# A nanobody against a Sporomusaceae Se/S carrier-like protein

The target was a putative Se/S carrier protein-like domain-containing protein from Sporomusaceae.

Target sequence: MSLLCGIITFYSSQHAVQAEKVLAREGFTVELIPGPKDISPNCGVALKCDRDRLLAVGETLRRHQVMFEACHEYCLQQQKSLLDKLLGR

Starting nanobody, numbered sequentially along the chain: QVQLVESGGGLVQVGGSLRLSCVVSGSIFSTSIVGWYRQAPGKRREMVADIFSSGRAYYAGSVKGRFTISRDNAKKTSYLQMNNVKPEDTGVYYCRLFTFRGYWGQGTQVTVSS

Predicted starting complex, target first:
Amino acid sequence: MSLLCGIITFYSSQHAVQAEKVLAREGFTVELIPGPKDISPNCGVALKCDRDRLLAVGETLRRHQVMFEACHEYCLQQQKSLLDKLLGR
Amino acid sequence: QVQLVESGGGLVQVGGSLRLSCVVSGSIFSTSIVGWYRQAPGKRREMVADIFSSGRAYYAGSVKGRFTISRDNAKKTSYLQMNNVKPEDTGVYYCRLFTFRGYWGQGTQVTVSS
């Protein structure tokens, strides 16, 4: 199962929240996530989207002058449940 | 700071081949998307090809089947292999990373002669 996603990184969480609102209004499916440390070391929040929509998402943010750092195609680790964490997996 | 340096341009005969390179420094290349664009005199800059970190590629219709975009993550480099070139392929070729402020370097000139 592929976990490749589109990830948008930001310089601040304020920009990420603004981006989420703009993109939702434009009809994109996006989710605020904890920023992956290797691509977002300076911001604890990033946006996740469908990787096939990533370029359109980025261009939409640019058109609305919403600040972001960069667009990434990124492999997220498999989502861990509370149960998984308790079992040490 | 991000730097993108295009190279490999030059004079090529119609029907010939040319390979362009884009070296990226100062960024995380392994997750990036690299785009190749071109601009002919008097025309708008247009997309030629995009390549995702996975190697998935998208092409403009005008170059599909003739051009191949690739990447070497170890060298932080993207390549644009131009085959069976046509006069309309003449122009300045640019690469970019998909950042908020796209960088447009000096580009590399490709001139197709008959």
């Amino acid at each position: 199962m592929s976990l490749l996603c589109g990830i948008i990184t930001f310089y601040s969480s304020q920009h990420a929240v603004q981006a989420e609102k703009v993109l939702a209004r434009e009809g994109f499916t996006v989710e605020l996530i904890p920023g992956p440390k290797d691509i977002s070391p300076n911001c604890g929040v990033a946006l996740k989207c469908d990787r096939d929509r990533l370029l359109a998402v980025g261009e939409t943010l640019r058109r609305h002058q919403v600040m972001f750092e960069a667009c990434h195609e990124y492999c997220l680790q498999q989502q861990k449940s509370l149960l998984d964490k308790l079992l040490g997996r | 700071q991000v730097q993108l340096v295009e190279s490999g341009g030059g004079l090529v005969q119609v029907g010939g081949s040319l390979r362009l390179s884009c070296v990226v420094s100062g960024s995380i290349f392994s997750t990036s998307i690299v785009g190749w664009y071109r601009q002919a005199p008097g025309k708008r800059r247009e997309m030629v090809a995009d390549i995702f970190s996975s190697g998935r590629a998208y092409y403009a219709g005008s170059v599909k089947g003739r051009f191949t975009i690739s990447r070497d993550n170890a060298k932080k480099t993207s390549y644009l292999q131009m085959n069976n070139v046509k006069p309309e392929d003449t122009g300045v070729y640019y690469c970019r990373l998909f950042t908020f402020r796209g960088y447009w370097g000096q580009g590399t000139q490709v001139t197709v002669s008959s």

All structures and binding changes here reflect a model's predictions for each variant, not measurements.

## CDR2 beside target R51 and E73

The first variant carried R56→P in CDR2. Binder R56 formed a salt bridge with target D52 but also lay near the positively charged target R51. Given this substitution, the model expected greatly improved binding, and the variant became the parent. P56 only grazed R51, while binder F52 gained packing against that arginine. Removing the repulsion probably outweighed losing the salt bridge, and proline may also have stiffened the loop.

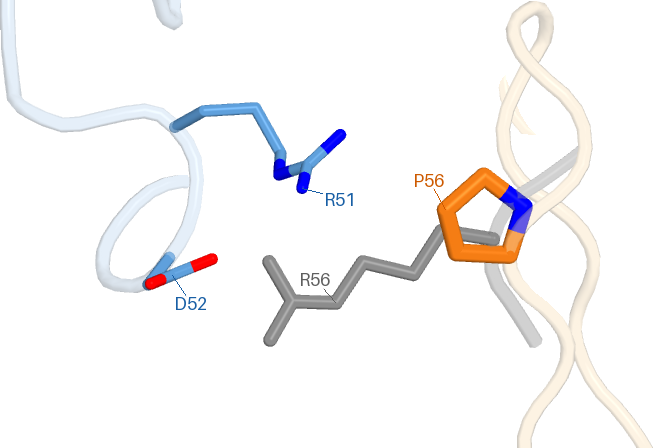
R56→P beside target R51 and D52, with the old side chain in gray, the new one in orange and target residues in blue. Dashes in these pictures mark polar contacts in a single prediction; some don't hold up in repeat predictions, and the text doesn't count them.

In the same loop, S54→Y replaced a serine that hydrogen-bonded to target R51 and E73, with a backbone hydrogen bond to E73 as well. The predicted interface was far worse than that of the parent, which was retained. The model could not place the variant reliably on the target. A bulky ring probably could not fit where the small hydroxyl had bonded.

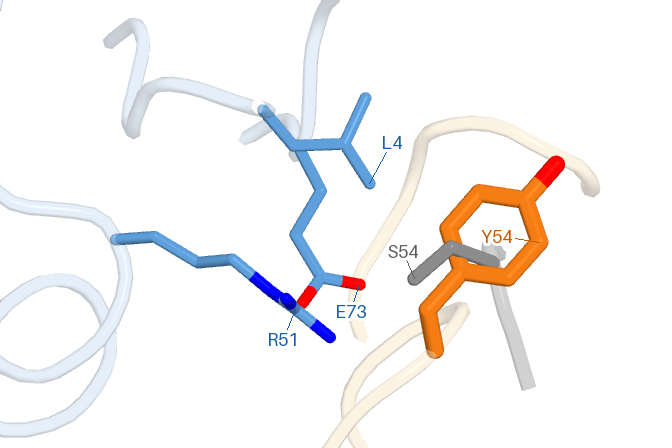
S54→Y with target L4, R51 and E73.

The next variant combined T31→S in CDR1 with S54→N. Binder T31 packed against target I39, H72 and Y74, hydrogen-bonded to H72 and paired its backbone with that of E73, the residue also held by S54. Together the substitutions tended to worsen predicted binding greatly, and neither was kept. No dependable binding arrangement emerged. Serine lacks threonine's methyl group and asparagine is larger than serine, but this variant could not separate the two effects.

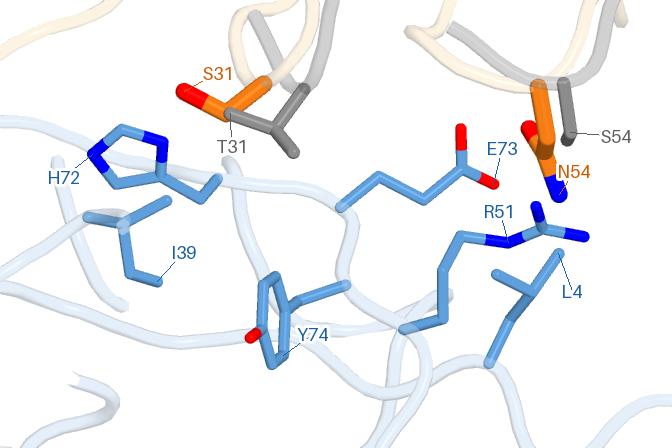
T31→S and S54→N, overlaid on the parent's pose, with target I39, R51, H72, E73 and Y74.

## The CDR3 and CDR1 contacts

In CDR3, F100→L replaced a ring that lay against target V66, M67 and F68, at a position whose backbone hydrogen-bonded to that of E69. With this substitution, the parent was predicted to be much the better binder, so F100 stayed. The variant's position on the target was uncertain. Leucine is also hydrophobic, so the result suggested that this surface needed the breadth of a flat aromatic ring.

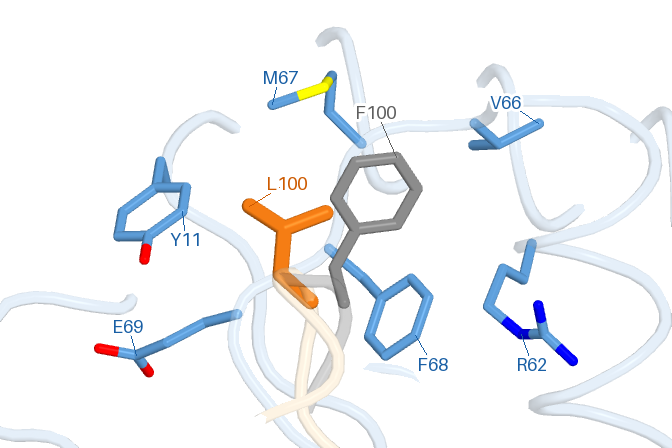
F100→L with target R62, V66, M67, F68 and E69.

I28→M altered a CDR1 residue that packed against target I39. Given methionine here, the model expected sharply diminished binding, and the parent stood. M28 no longer rested on I39 and only brushed target A70 and H72. The longer, more flexible side chain may have sat poorly, although these small contact changes did not explain so large a decline.

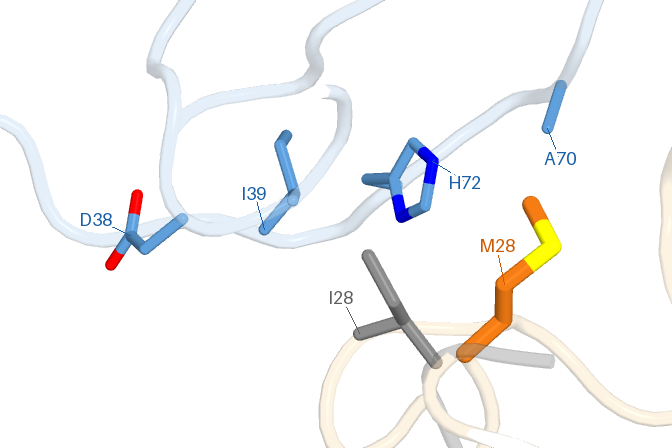
I28→M with target D38, I39, A70 and H72.

F100→Y added a hydroxyl to the ring lying on target V66, M67 and F68. The predicted interface was better than the parent's, and this variant became the new parent. Y100 preserved that packing and the backbone bond to target E69, and also packed against target R62. Unlike leucine, tyrosine kept the aromatic surface, and its polar tip probably suited the boundary between a hydrophobic patch and a charged residue.

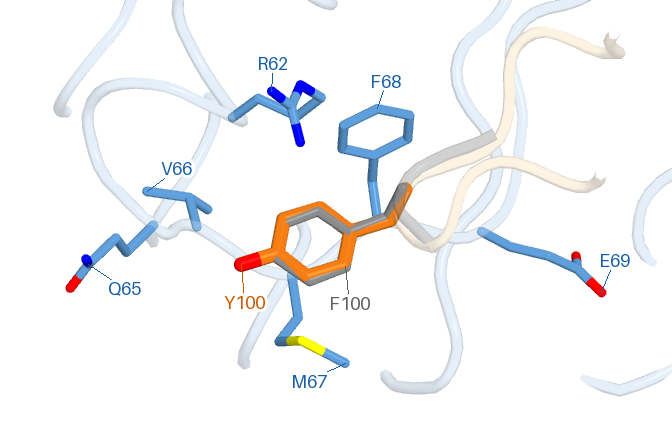
F100→Y with target R62, Q65, V66, M67, F68 and E69.

I28→G and F98→N were then made together. Binder I28 touched target I39, while F98 in CDR3 packed against target L55 and C71 and shared a backbone hydrogen bond with C71. The pair tended to worsen predicted binding and was dropped.

G28 made no stable contact. N98 kept both interactions with C71 and hydrogen-bonded to target R62, while binder T99 gained a backbone bond to R62 and Y100 reached target Q65. However, neither N98 nor binder I33 now packed against L55. The added contacts apparently did not repay the lost hydrophobic packing, though neither substitution could be blamed individually.

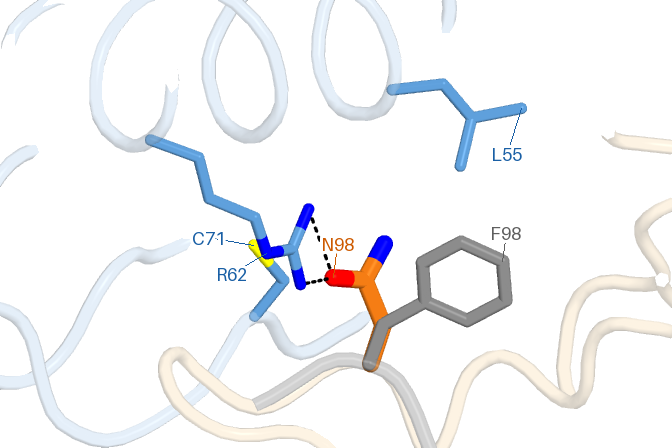
F98→N with target L55, R62 and C71.

## Around target L54 and L55

F52→H changed a CDR2 residue that packed against target R51, L54, L55 and E73. With histidine in place, the parent was expected to be by far the stronger binder, and it was kept. The model found no convincing placement for the variant. Histidine's smaller, more polar ring was probably a poor cover for the two leucines.

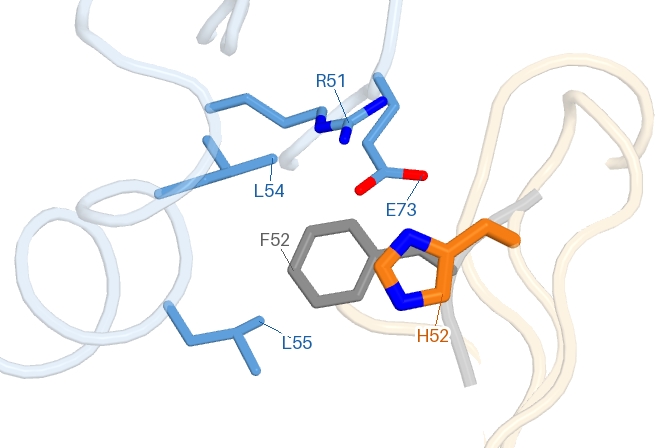
F52→H with target R51, L54, L55 and E73.

Another variant paired T31→N with F52→V, changing both that phenylalanine and the threonine that engaged target H72, E73 and Y74. Given both substitutions, the model expected greatly diminished binding, so the parent was unchanged. The geometry of the complex was again unresolved. Valine may have been too short to span the phenylalanine's site, or asparagine may have fitted poorly against H72, or both.

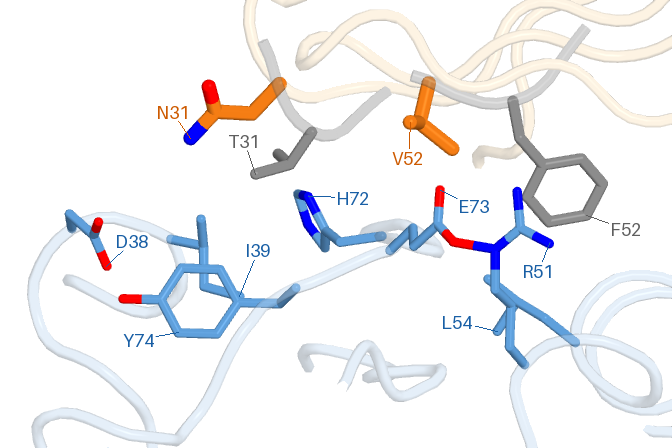
T31→N and F52→V with target I39, R51, L54, H72, E73 and Y74.

I33→V shortened a CDR1 side chain that packed against target L54, L55, C71 and H72. The predicted interface was worse than the parent's, and isoleucine was retained. V33 touched only L55. Isoleucine's extra carbon evidently supplied the reach needed to fill the space between the target's helix and strand.

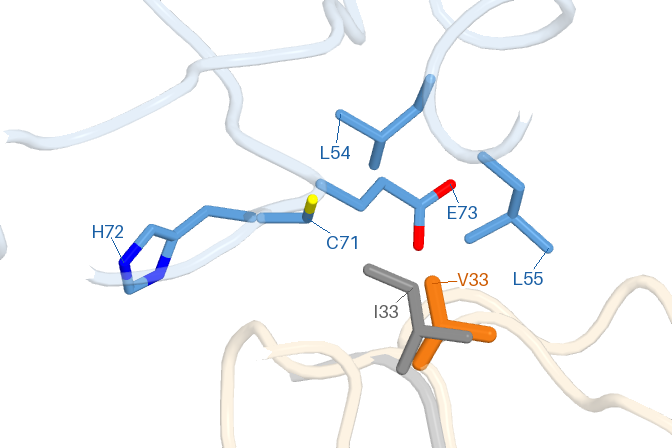
I33→V with target L54, L55, C71, H72 and E73.

## The target strand and its flanking arginines

I28→T was combined with S53→P. Binder I28 rested on target I39, and S53 hydrogen-bonded to target E73 through both its side chain and its backbone. This pair tended to leave predicted binding about the same, and the parent was not replaced.

T28 just grazed target H72, P53 packed against E73 without hydrogen bonds, and binder I33 lost contact with target C71. Proline may have compensated by holding the loop in a suitable shape. In this combination, at least, neither the I39 contact at position 28 nor the hydrogen bonds at position 53 appeared essential.

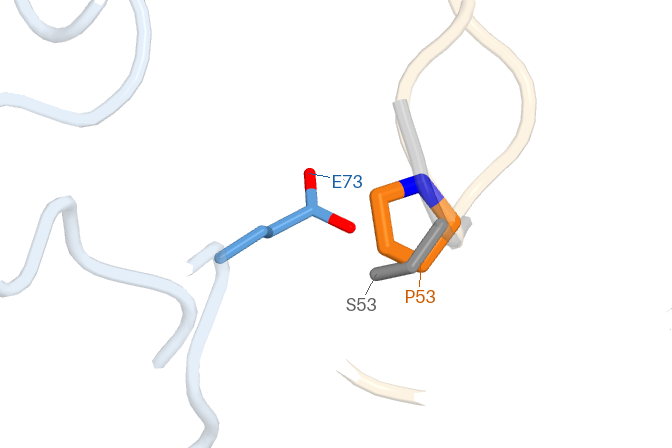
S53→P with target E73.

S54→N was next made alone, replacing the serine whose side chain and backbone both bonded to target E73. With this substitution, the parent was predicted to be the far better binder and remained in place. No reliable complex was obtained. Asparagine thus appeared damaging even without T31→S, probably because its longer amide could not reproduce serine's close hydrogen bonding.

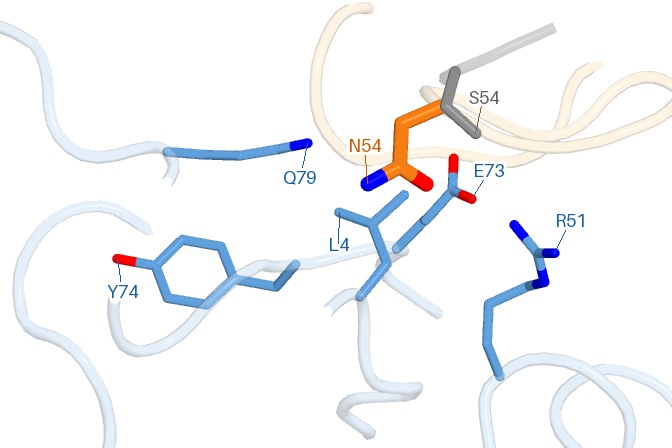
S54→N, overlaid on the parent's pose, with target L4, R51, E73, Y74 and Q79.

I33→F and Y100→V altered two packing sites at once. Binder I33 sat among target L54, L55, C71 and H72, while Y100 covered target R62, V66, M67 and F68. Given the pair, the model expected much weaker binding, and both were discarded. The variant could not be positioned with confidence. Losing the ring at position 100 echoed the leucine variant, and phenylalanine may have crowded position 33, but their contributions could not be separated.

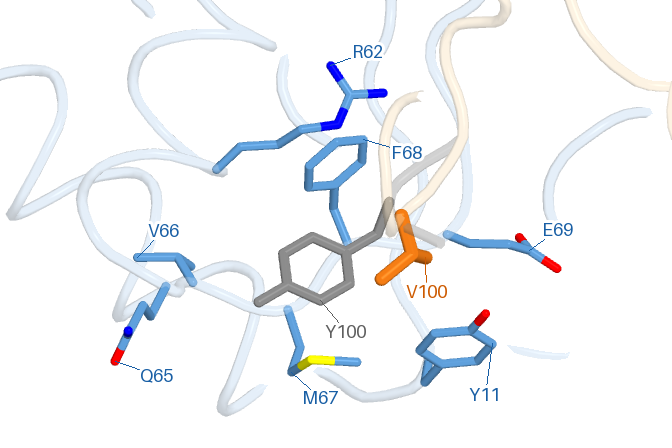
Y100→V with target R62, Q65, V66, M67, F68 and E69.

T31→H and S54→H replaced two small hydroxyl-bearing residues, which bonded to target H72 and E73 respectively. The predicted interface was far worse than the parent's, so neither was carried forward. The model settled on no trustworthy arrangement. The result was consistent with limited room beside the target strand, although either ring could have been responsible.

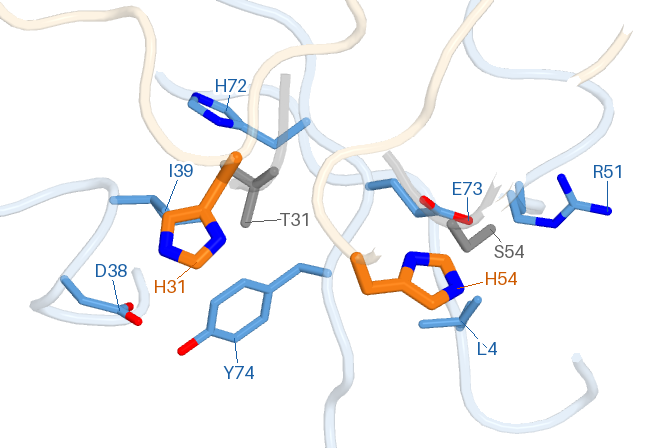
T31→H and S54→H with target I39, R51, H72, E73 and Y74.

P56→D in CDR2 was combined with G102→H in CDR3. Binder P56 only grazed target R51, and G102 had no persistent target contact. The pair tended to improve predicted binding, and the variant became the parent.

D56 formed a salt bridge with R51, despite lying near the negatively charged target E73, and H102 packed against and hydrogen-bonded to target R62. Binder T31 regained contact with target I39 and T99 gained a backbone bond to R62, while binder D50 lost its packing on target L55. Each new side chain engaged an arginine, which plausibly explained the gain, but neither was tested alone.

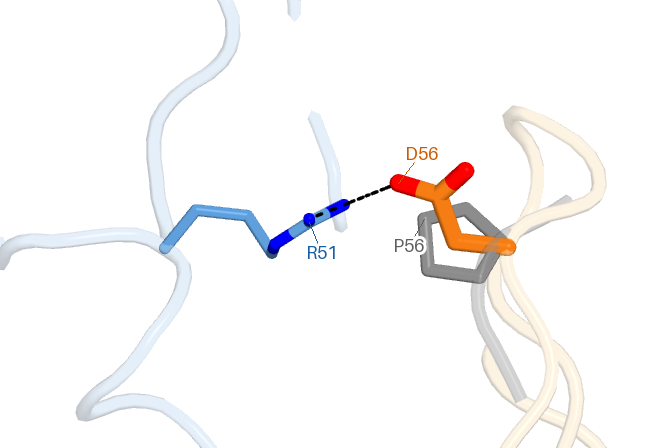
P56→D with target R51.

S54→N was then made in this parent, where the serine still bonded twice to target E73. With asparagine in place, the parent was expected to be much the better binder, and it was retained. N54 hydrogen-bonded to target R51 instead of E73. Binder S53 gained packing on E73, but T31 lost target Y74, and I33 lost target C71 and H72. The larger side chain seemed to have loosened the neighboring CDR1 contacts along the strand.

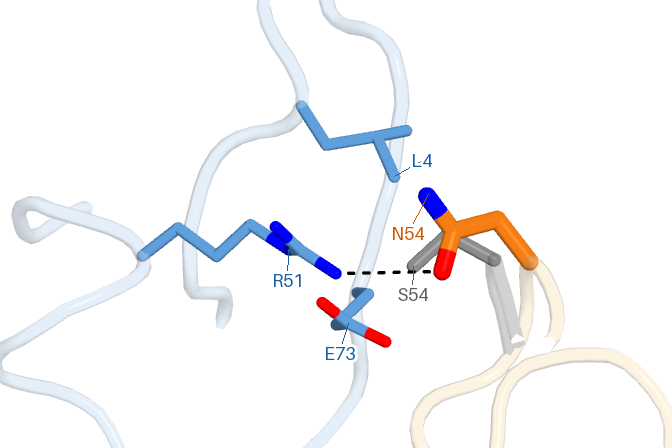
S54→N with target L4, R51 and E73.

S53→T added a methyl group to the adjacent serine, which also bonded to target E73 through side chain and backbone. Given this substitution, the model expected greatly diminished binding, and serine stayed. T53 kept both bonds and packed against E73, but binder I28 lost target I39, T31 lost Y74 and I33 lost C71. Since proline had been tolerated here alongside I28→T, the likely problem was threonine's branched shape displacing CDR1, rather than bulk alone.

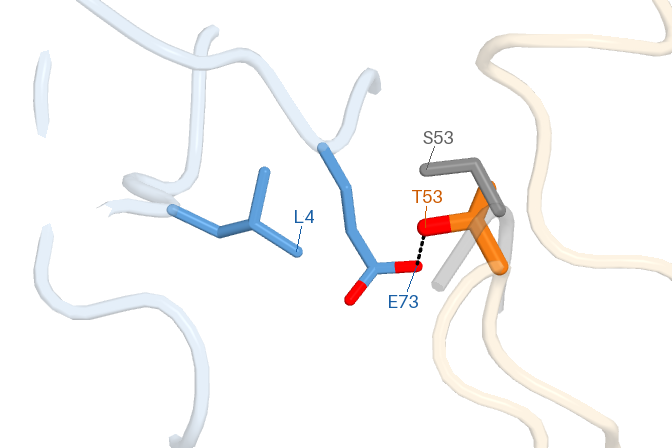
S53→T with target L4 and E73.

## The interface as a whole

The best design carried R56→D (by way of proline), F100→Y and G102→H. Its interface was modelled with confidence, and it was predicted to bind far better than the starting nanobody.

Final sequence: QVQLVESGGGLVQVGGSLRLSCVVSGSIFSTSIVGWYRQAPGKRREMVADIFSSGDAYYAGSVKGRFTISRDNAKKTSYLQMNNVKPEDTGVYYCRLFTYRHYWGQGTQVTVSS

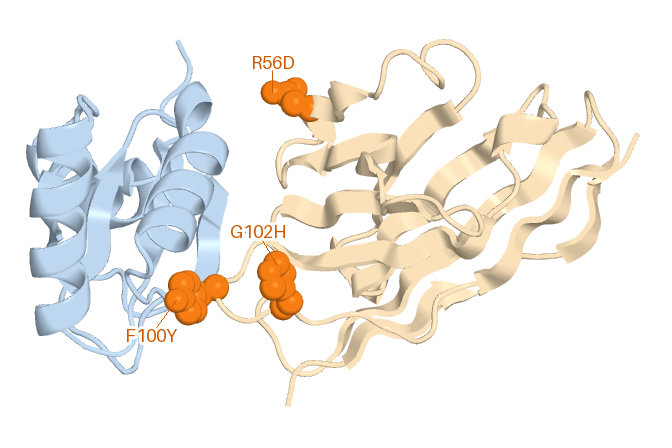
The final complex, with the target in pale blue, the binder in pale orange and side chains that differ from the start as orange spheres.

The predictions favored a binder that paired its backbone with the target strand, using positions 100, 98 and 31 against E69, C71 and E73. They favored hydrophobic cover around target L54 and L55, supplied by binder I33, F52 and F98, and an aromatic ring at position 100 over target V66, M67 and F68, preferably tyrosine. Target E73 was best served by serine at position 54, with serine also suitable at 53. Binder T31 was retained against target H72, though it was never changed alone. At the flanks, D56 facing target R51 and H102 facing target R62 were favored as a pair.

The predictions argued against a positive charge at binder position 56, anything larger than serine at 54, threonine at 53 and methionine at 28. They also disfavored shorter or more polar side chains over the target's leucines, and losing the ring at position 100.